# Reading the interface between a minibinder and a DUF2917 protein

The target is a DUF2917 domain-containing protein from Burkholderiales, possibly a single domain of the full protein. Its binding site spans a set of strands and their neighboring loops.

Target sequence: MKDHSDTHPTVRRMLWLPAGRISRLNGRARLRVTRGLIWLTVDGQLDDHMLSVGERFTLHRGDHAMLQALDATAGLEIVEPAPAGWPRRLLAMLRGVERRLAGATS

The binder is a 67-residue miniprotein with two helices facing that site.

Starting binder sequence: MFEGLSERERLELLVRLYAQILVNLIENEEYYRRRGDDDPQWQRAVRRARARFREYVAELARVEAAA

The two are predicted to dock like this:
């Protein structure tokens, strides 16, 4: 029995969200608020969440979330799995890329 | 964020925050609906924020009436 967990490559991006702006995020991700105040809901869940600097939130596969900045520009660090089928060498070559394809469309 | 606030102060803050949340959601939902984005997630978020806003307004009113 292997005691190693499966490790999937991840990509990290930053999201800057002006006050009053709403962003939708879908799928598995880990979030950390780096600036400001965020209101977060996940569709189908009754609770809503107020997240301030340093606070974290985890989205699971199949989650559909809305995020709203409540103060001045809010910042979030978002870590999400690399898309299935991407070769590890391609992901390594894309290090330092400020915009990922998924981030360009959100 | 509520640390050190009285119950009334906490409710006042929540009322203000949910008013802001609700206005922003309605404006964004309307903007995107006009452009063909009619995802029902927008309306569900509006309903949730409206319900939370109403709950905090009612609770604040009860606290003020008891004072």
């Amino acid at each position: 029995m292997k005691d190693h967990s499966d490790t999937h490559p991840t990509v990290r991006r930053m999201l800057w969200l002006p006050a009053g702006r709403i962003s939708r995020l879908n799928g598995r991700a880990r979030l950390r608020v780096t600036r400001g105040l965020i209101w977060l809901t996940v569709d189908g869940q009754l609770d809503d969440h107020m997240l301030s600097v340093g606070e974290r939130f985890t989205l699971h596969r199949g989650d559909h979330a809305m995020l709203q900045a409540l103060d001045a520009t809010a910042g979030l660090e978002i870590v999400e799995p690399a898309p299935a089928g991407w070769p590890r060498r391609l992901l390594a070559m894309l290090r330092g890329v400020e915009r990922r394809l998924a981030g360009a469309t959100s | 964020m509520f640390e050190g606030l009285s119950e009334r102060e906490r409710l006042e803050l929540l009322v203000r925050l949910y008013a802001q949340i609700l206005v922003n959601l309605i404006e964004n939902e309307e903007y995107y609906r006009r452009r063909g984005d009619d995802d029902p997630q927008w309306q569900r978020a509006v309903r949730r924020a409206r319900a939370r806003f109403r709950e905090y307004v009612a609770e604040l009113a009860r606290v003020e009436a008891a004072a």

On the target's strands, Ile22, Trp39, Met50 and Met66 offer hydrophobic surface, with Arg24 and Gln68 alongside. Its loops supply Leu37, Leu70 and the acidic Asp43, Asp47, Asp48 and Asp71.

All structures here are computed, and each mutation's effect is inferred from those predictions rather than measured. Mutations always refer to the binder. Each trial is compared with the working design, the best sequence up to that point.

## The two helices against the strands

Trial 1 is Gln20Phe + Arg44Pro. Gln20, in the first helix, grazes target Gln68, Leu70 and Asp71, while Arg44, in the second, forms a salt bridge with target Asp43. The pair is predicted to reduce affinity and is dropped. Phe20 rests against target Ala19, Gly20 and Leu70, but the salt bridge disappears. Proline lacks a backbone amide hydrogen and may disturb the helix, although either mutation could be responsible.

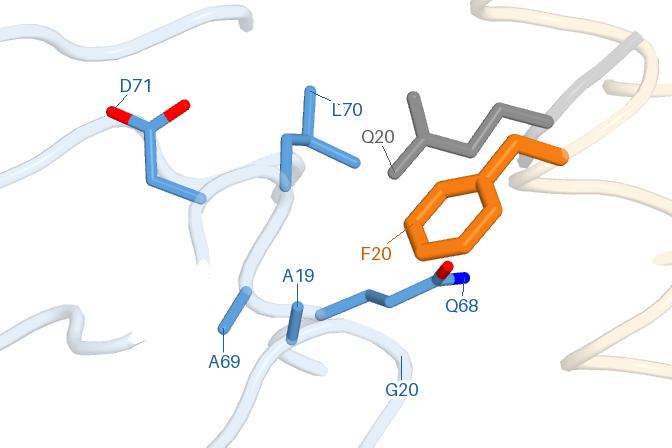
Gln20Phe near target Gly20, Leu70 and Asp71, with the old side chain gray, the new one orange and target residues blue. Only one of the repeated predictions is pictured each time, with dashes for its possible hydrogen bonds; only those that persist from model to model count as bonds in the text.

Trial 2 is Leu17Gln + Asp37Glu + Ala49Leu. Leu17 lightly brushes target Leu37, Met50 and Leu70, the binder's loop residue Asp37 pairs with target Arg24, and Ala49 touches target Trp39. Relative to the working design, the predicted interaction is far weaker. The model cannot place the binder reliably, so there are no new contacts to read. A polar amide beside hydrophobic residues and crowding at Trp39 are both plausible causes.

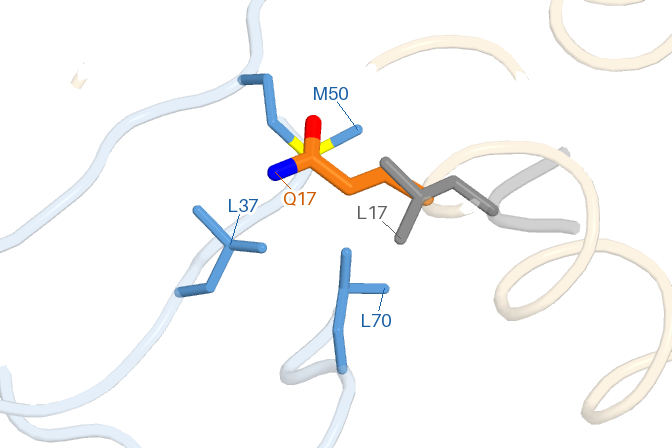
Leu17Gln with target Leu37, Met50 and Leu70.

Trial 3 is Glu27Ala + Gln41Met. Glu27 has no consistent target contact. Gln41 lies against target Asp43 and Met66 and hydrogen-bonds to the His64 backbone. The variant is expected to gain affinity and becomes the working design. Met41 spreads across target Asp43, His64, Ala65 and Met66, and binder Arg16 and Gln20 now engage target Asp71. A flexible, nonpolar chain may suit this patch, but Ala27, though still out of contact, could help by stabilizing its helix.

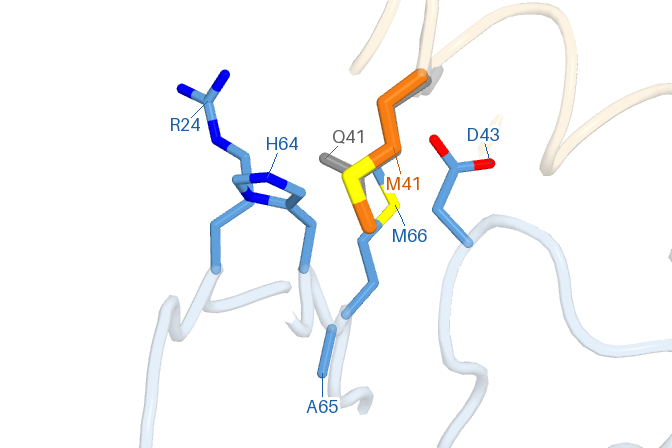
Gln41Met with target Asp43, His64, Ala65 and Met66.

## The acidic loop and the opposite edge

Trial 4 is Arg52His. Arg52 forms salt bridges with target Asp47 and Asp48 and a hydrogen bond to the Leu46 backbone. With histidine, the complex is predicted to form more readily, and the mutation is kept. His52 retains only the backbone bond, while binder Arg48 gains a salt bridge to target Asp43. The shorter side chain may let the helix settle better against this loop. Counting salt bridges at the mutated position would have misled you.

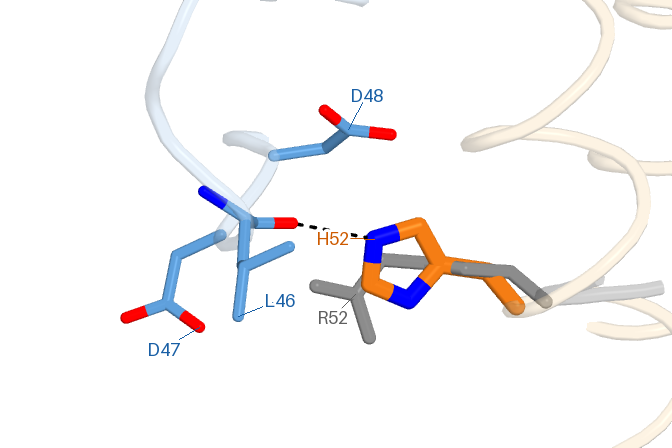
Arg52His with target Leu46, Asp47 and Asp48.

Trial 5 is Leu14Ile + Gln20Glu + Asn28Phe. Leu14 skims target Met50, Gln20 touches target Leu70 and hydrogen-bonds to Asp71, and Asn28 contacts target Ile22. Versus the working design, the variant binds far worse in the model. The binder adopts a different pose, with Ile14 on target Leu101, Glu20 near Arg13 and Met14, and Phe28 on Trp86 and Pro87. Repulsion between Glu20 and target Asp71 could disfavor the original placement, as could the bulk of Phe28.

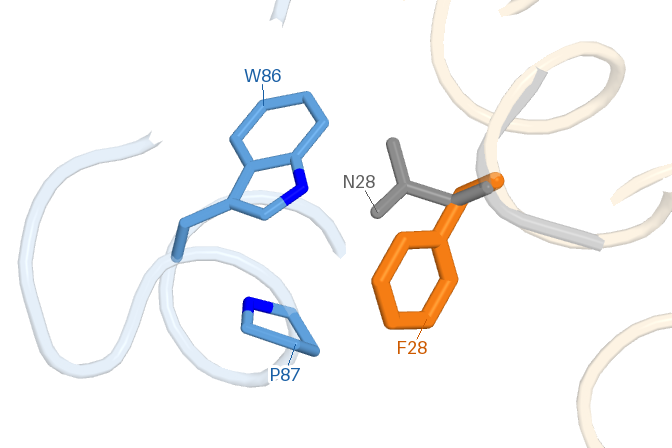
Asn28Phe with target Trp86 and Pro87, the old binder laid onto the new pose.

Trial 6 is Asn24Ser. Asn24 sits against target Gly20 and Gln68 and hydrogen-bonds to the latter. The change is predicted to be roughly affinity-neutral and is not adopted. Ser24 keeps the hydrogen bond but gives up the packing, which suggests that asparagine's extra size contributes little.

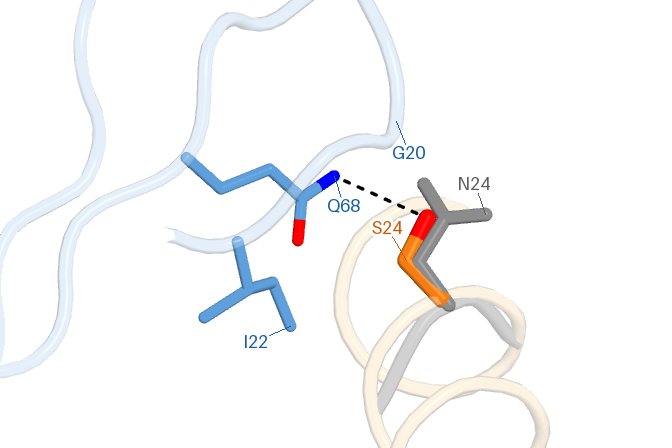
Asn24Ser with target Gly20, Ile22 and Gln68.

Trial 7 is Arg16Gln + Trp42Glu + Arg48Tyr. Arg16 pairs with target Asp71, and Trp42 covers target Ile22, Arg24 and Met66. Arg48 bonds to target Thr41, Asp43 and the Gln45 backbone. These mutations make the computed interaction far weaker, and no dependable binding mode emerges. The variant loses a large aromatic surface and shifts toward negative charge against an aspartate-rich site. Either could matter.

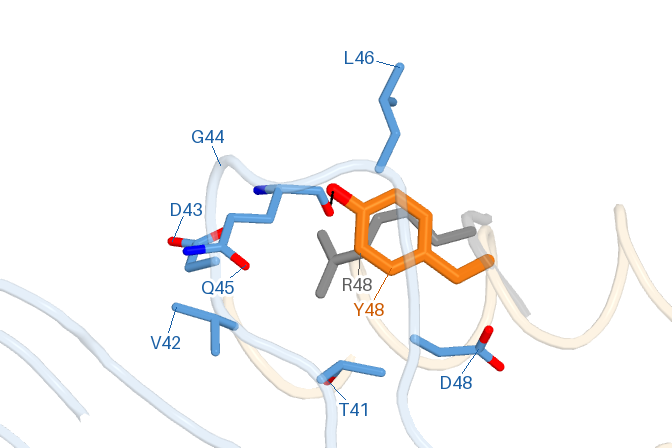
Arg48Tyr with target Thr41, Asp43, Gln45 and Asp48.

## The hydrophobic patches and their borders

Trial 8 is Phe2Arg + Leu25Ile. Phe2 makes no lasting target contact, while Leu25 nestles against target Ile22 and Trp39. The variant is predicted to lose a great deal of affinity. Ile25 has the same partners and Arg2 finds none, so their own contacts do not explain the loss. Elsewhere, binder Met1, Arg16 and Gln20 lose contacts with target Leu37, Asp71 and Leu70, respectively, perhaps reflecting a shift of the first helix.

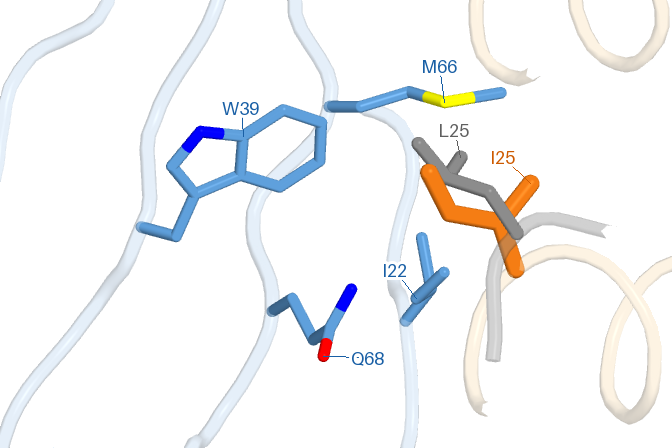
Leu25Ile with target Ile22, Trp39, Met66 and Gln68.

Trial 9 is Leu17Lys + His52Phe. Leu17 now sits firmly against target Leu37, Met50 and Leu70, and His52 bonds to the target's Leu46 backbone. The complex is expected to form far less readily, and the binder's position becomes uncertain. Phenylalanine's side chain cannot make that hydrogen bond, and lysine brings charge to a nonpolar patch. Together with trial 2, this hints that position 17 should stay hydrophobic, though neither trial isolates it.

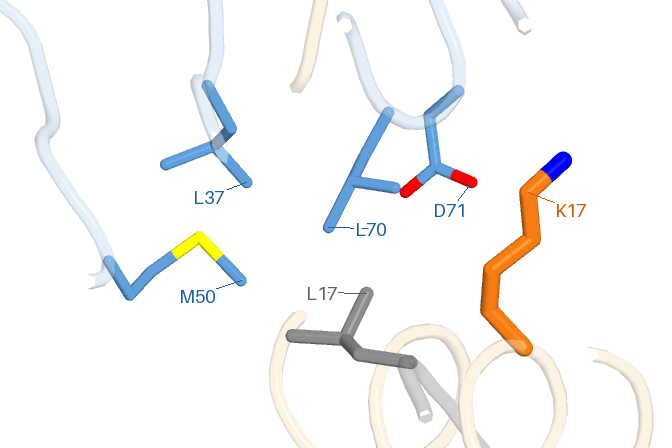
Leu17Lys with target Leu37, Met50, Leu70 and Asp71.

Trial 10 is Asn24Gly + Met41Leu + His52Arg. Asn24 bonds to target Gln68, Met41 spans target Asp43 and His64 through Met66, and His52 holds the target's Leu46 backbone. The variant is predicted to bind far worse. Gly24 makes only glancing contact, and Leu41 misses target Ala65. Arg52 regains its salt bridges, but binder Asp37 and Arg48 lose theirs to target Arg24 and Asp43. Reversing trial 4 probably accounts for part of the loss.

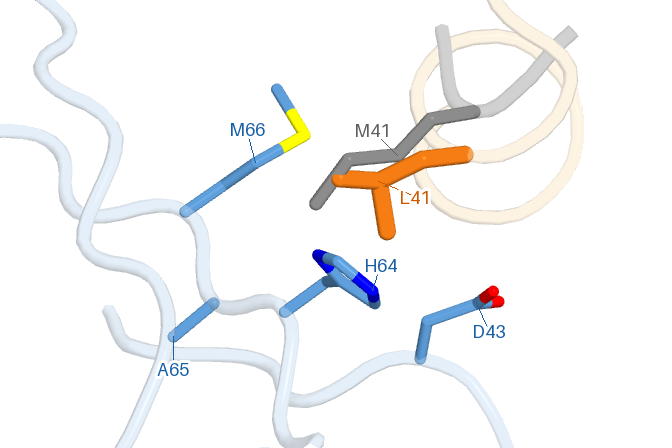
Met41Leu with target Asp43, His64, Ala65 and Met66.

Trial 11 is Met1Pro + Val46Ile. Met1 touches target Leu37, and Val46 has no regular target partner. The pair is affinity-enhancing in the prediction and joins the working design. Pro1 still touches Leu37, and Ile46 stays out of contact, so the contacts offer no explanation. A stiffer terminus or better packing within the binder is possible.

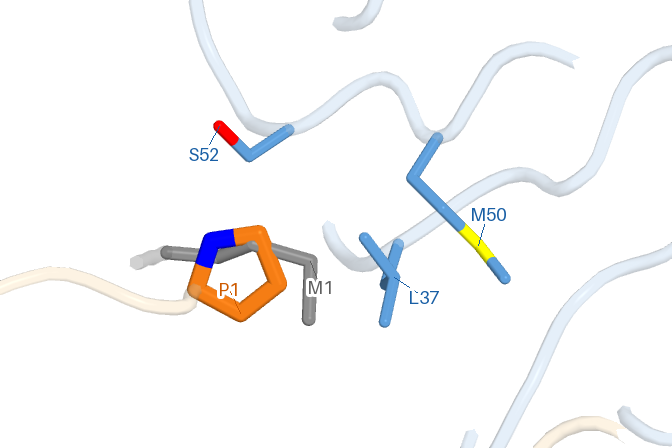
Met1Pro with target Leu37, Met50 and Ser52.

## Charges along the second helix

Trial 12 is Asn28Gln + Arg48Glu. Asn28 bonds to the target's Gly20 backbone and touches Ile22, while Arg48 engages target Thr41, Asp43 and Gln45. Relative to the working design, the modelled interaction is far weaker, with no trustworthy placement. Glu48 would face target Asp43 and Asp48, making repulsion a likely cause, although the longer Gln28 may also fit poorly.

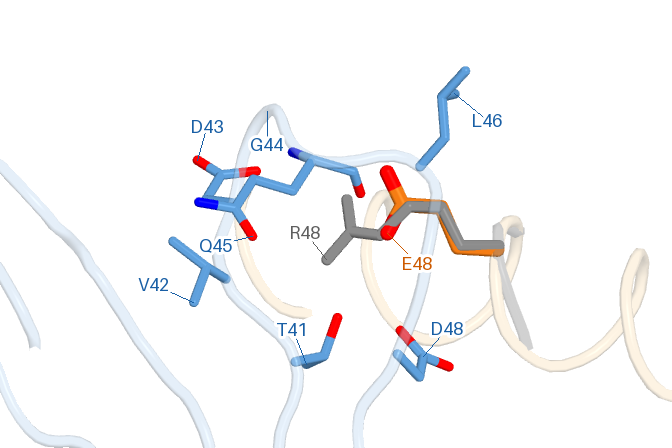
Arg48Glu with target Thr41, Asp43, Gln45 and Asp48, the variant laid onto the earlier design's pose.

Trial 13 is Arg44Glu, at the residue that forms a salt bridge with target Asp43. The variant is expected to keep about the same affinity and is not carried forward. Glu44 only grazes Asp43, and binder Arg48 also loses its bridge there, while binder Asp39 gains a hydrogen bond to target His64. Pairing with Asp43 seems dispensable, perhaps because water screens it or other contacts compensate.

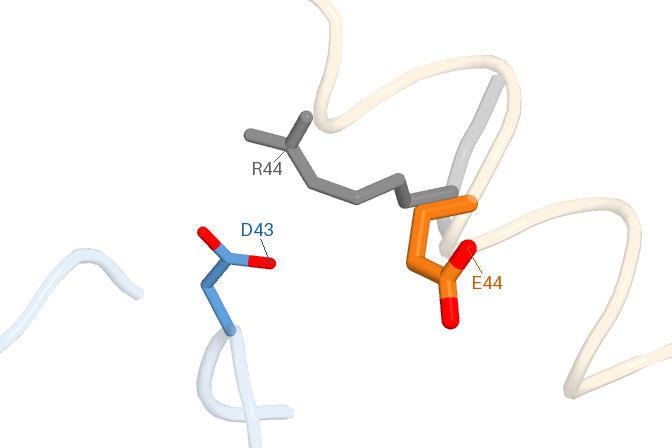
Arg44Glu with target Asp43.

Trial 14 is Arg54Glu, at a position without consistent target contact. The complex is predicted to form about as readily, and the working design stays unchanged. Glu54 also touches nothing, which probably explains the tolerance. Binder Arg16 loses its salt bridge to target Asp71 at little apparent cost.

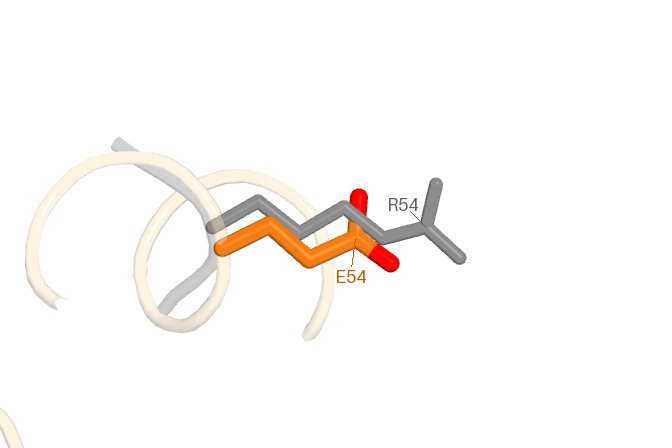
Arg54Glu, with no target residue close enough to be drawn.

## Around target Trp39 and its neighbors

Trial 15 is Leu17Phe + Met41Leu + Ile46Tyr. Leu17 contacts target Met50 and Leu70, Met41 covers target Asp43 and His64 through Met66, and Ile46 has no target partner. The variant binds worse in the prediction. Phe17 adds target Leu37, Leu41 trades target Ala65 for Arg24, and Tyr46 remains free. However, binder Leu25, Asp37 and Trp42 lose target Trp39, Arg24 and Ile22, respectively. The Asp37 bridge also vanished in trial 10, so branched Leu41 may disturb this corner.

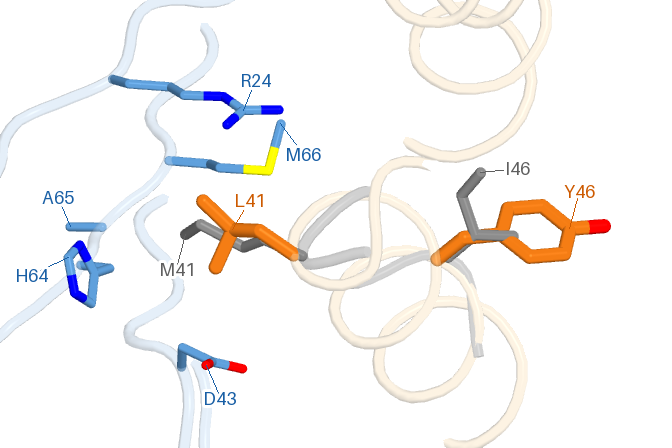
Met41Leu and Ile46Tyr with target Arg24, Asp43, His64, Ala65 and Met66.

Trial 16 is Tyr18Phe. Tyr18 leans on target Met50 and hydrogen-bonds to target Asp48. The mutation is predicted to reduce affinity sharply. Phe18 keeps Met50 but loses the hydrogen bond, and binder His52 switches from the target's Leu46 backbone to Asp48. Since only a hydroxyl is removed, this is good evidence that its bond helps position the binder.

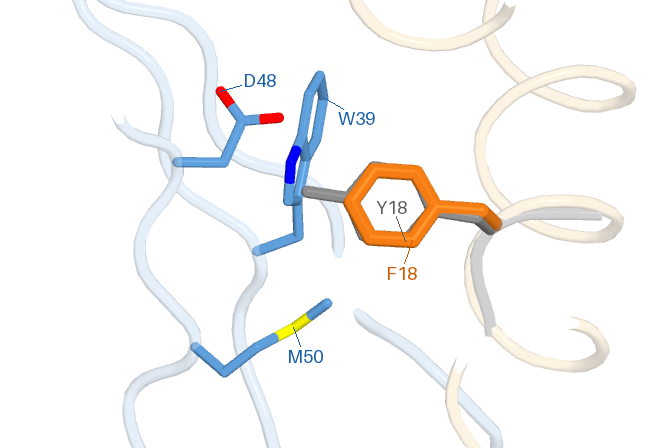
Tyr18Phe with target Trp39, Asp48 and Met50.

Trial 17 is Leu25Phe, at the residue lying against target Ile22 and Trp39. It makes the predicted interaction weaker. Phe25 keeps both partners and reaches target Met66, and binder Tyr18 and Ile21 gain contacts too. More contact need not mean a better fit, and the rigid ring may be too large for this space.

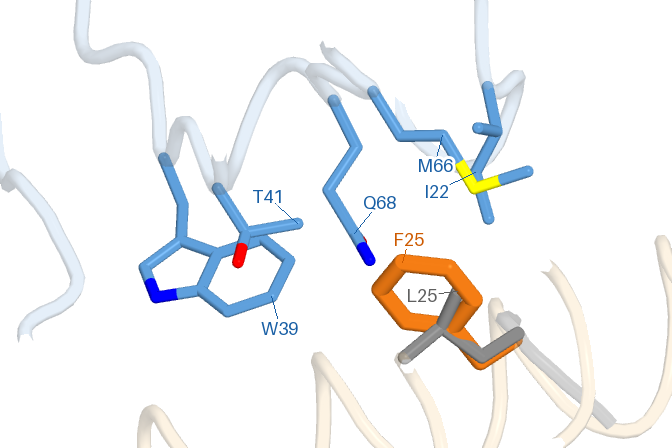
Leu25Phe with target Ile22, Trp39, Met66 and Gln68.

Trial 18 is Arg16His + Asn24Gly + Arg48Lys. Arg16 pairs with target Asp71, Asn24 bonds to target Gln68, and Arg48 engages target Thr41, Asp43 and Gln45. The variant is expected to gain affinity and becomes the working design. His16 and Gly24 make only faint contact. Lys48 hydrogen-bonds to target Thr41 and the Val42 and Gln45 backbones, touches Leu46 and pairs with Asp48. Its compact ammonium group may suit this loop, while Gly24 may allow a closer approach, as binder Ile21 gains a backbone hydrogen bond with target Gln68. Credit cannot be divided, but Gly24 now looks less likely to explain trial 10.

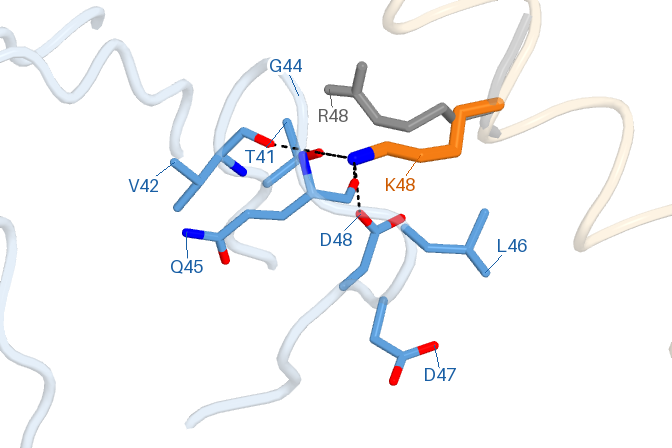
Arg48Lys with target Thr41, Val42, Gln45, Leu46 and Asp48.

Trial 19 is Pro1Val + Leu25Trp. Pro1 touches target Leu37 and Met50, and Leu25 touches target Ile22 and Trp39. The complex is predicted to form far less readily. Val1 loses Met50. Trp25 adds target Met66 and a hydrogen bond to Gln68, but binder Ile21 loses its backbone bond with Gln68. Crowding would agree with trial 17, though Val1 may share the blame.

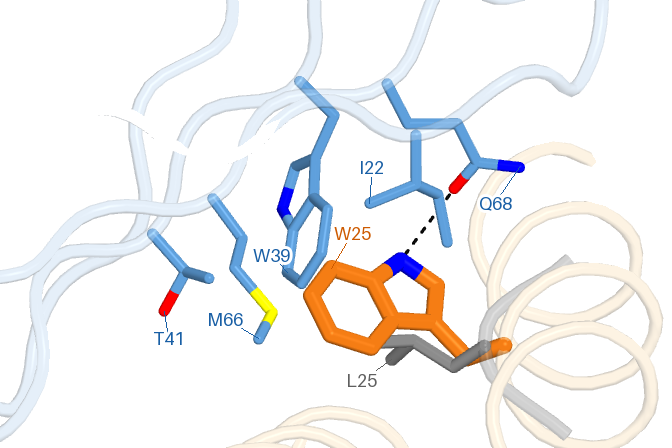
Leu25Trp with target Ile22, Trp39, Met66 and Gln68.

## The assembled interface

The best design comes from trial 18 and carries Met1Pro + Arg16His + Asn24Gly + Glu27Ala + Gln41Met + Val46Ile + Arg48Lys + Arg52His. Its interface is modelled with confidence, and it is predicted to bind far better than the starting design.

Final binder sequence: PFEGLSERERLELLVHLYAQILVGLIANEEYYRRRGDDDPMWQRAIRKARAHFREYVAELARVEAAA

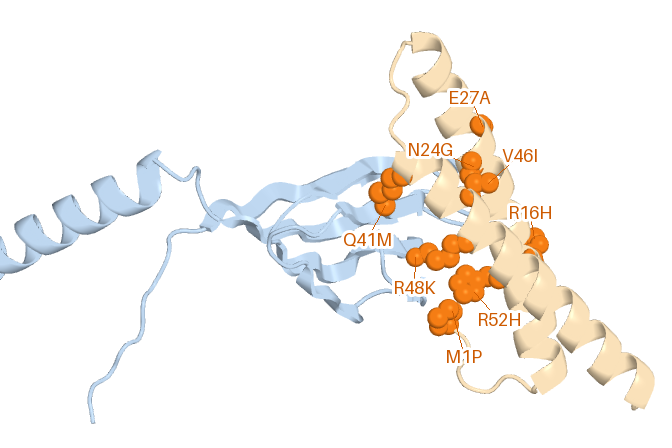
The final complex, with the target pale blue, the binder pale orange and side chains that differ from the start as orange spheres.

The predictions favor a hydrophobic center of well-fitted side chains. Binder Leu17 meets target Leu37, Met50 and Leu70, while Ile21 and Leu25 cover target Trp39. Flexible Met41 and aromatic Trp42 share target Met66.

Around that center, they favor precise polar groups. The clearest cases are the binder's Tyr18 hydroxyl at target Asp48 and His52 at the target's Leu46 backbone. The best design also has Lys48 in the acidic loop, Gln20 at target Asp71, Asn28 at the target's Gly20 backbone, and Asp37 and Asp39 at target Arg24. Binder position 24 can be small, and positions 44 and 54 tolerate charge reversal.

The predictions disfavor losing the Tyr18 hydroxyl or placing an aromatic ring at position 25. With less certainty, because other mutations came along, they also argue against isoleucine at 25, polar residues at 17, acids at 20, 42 or 48, leucine at 41 and proline at 44.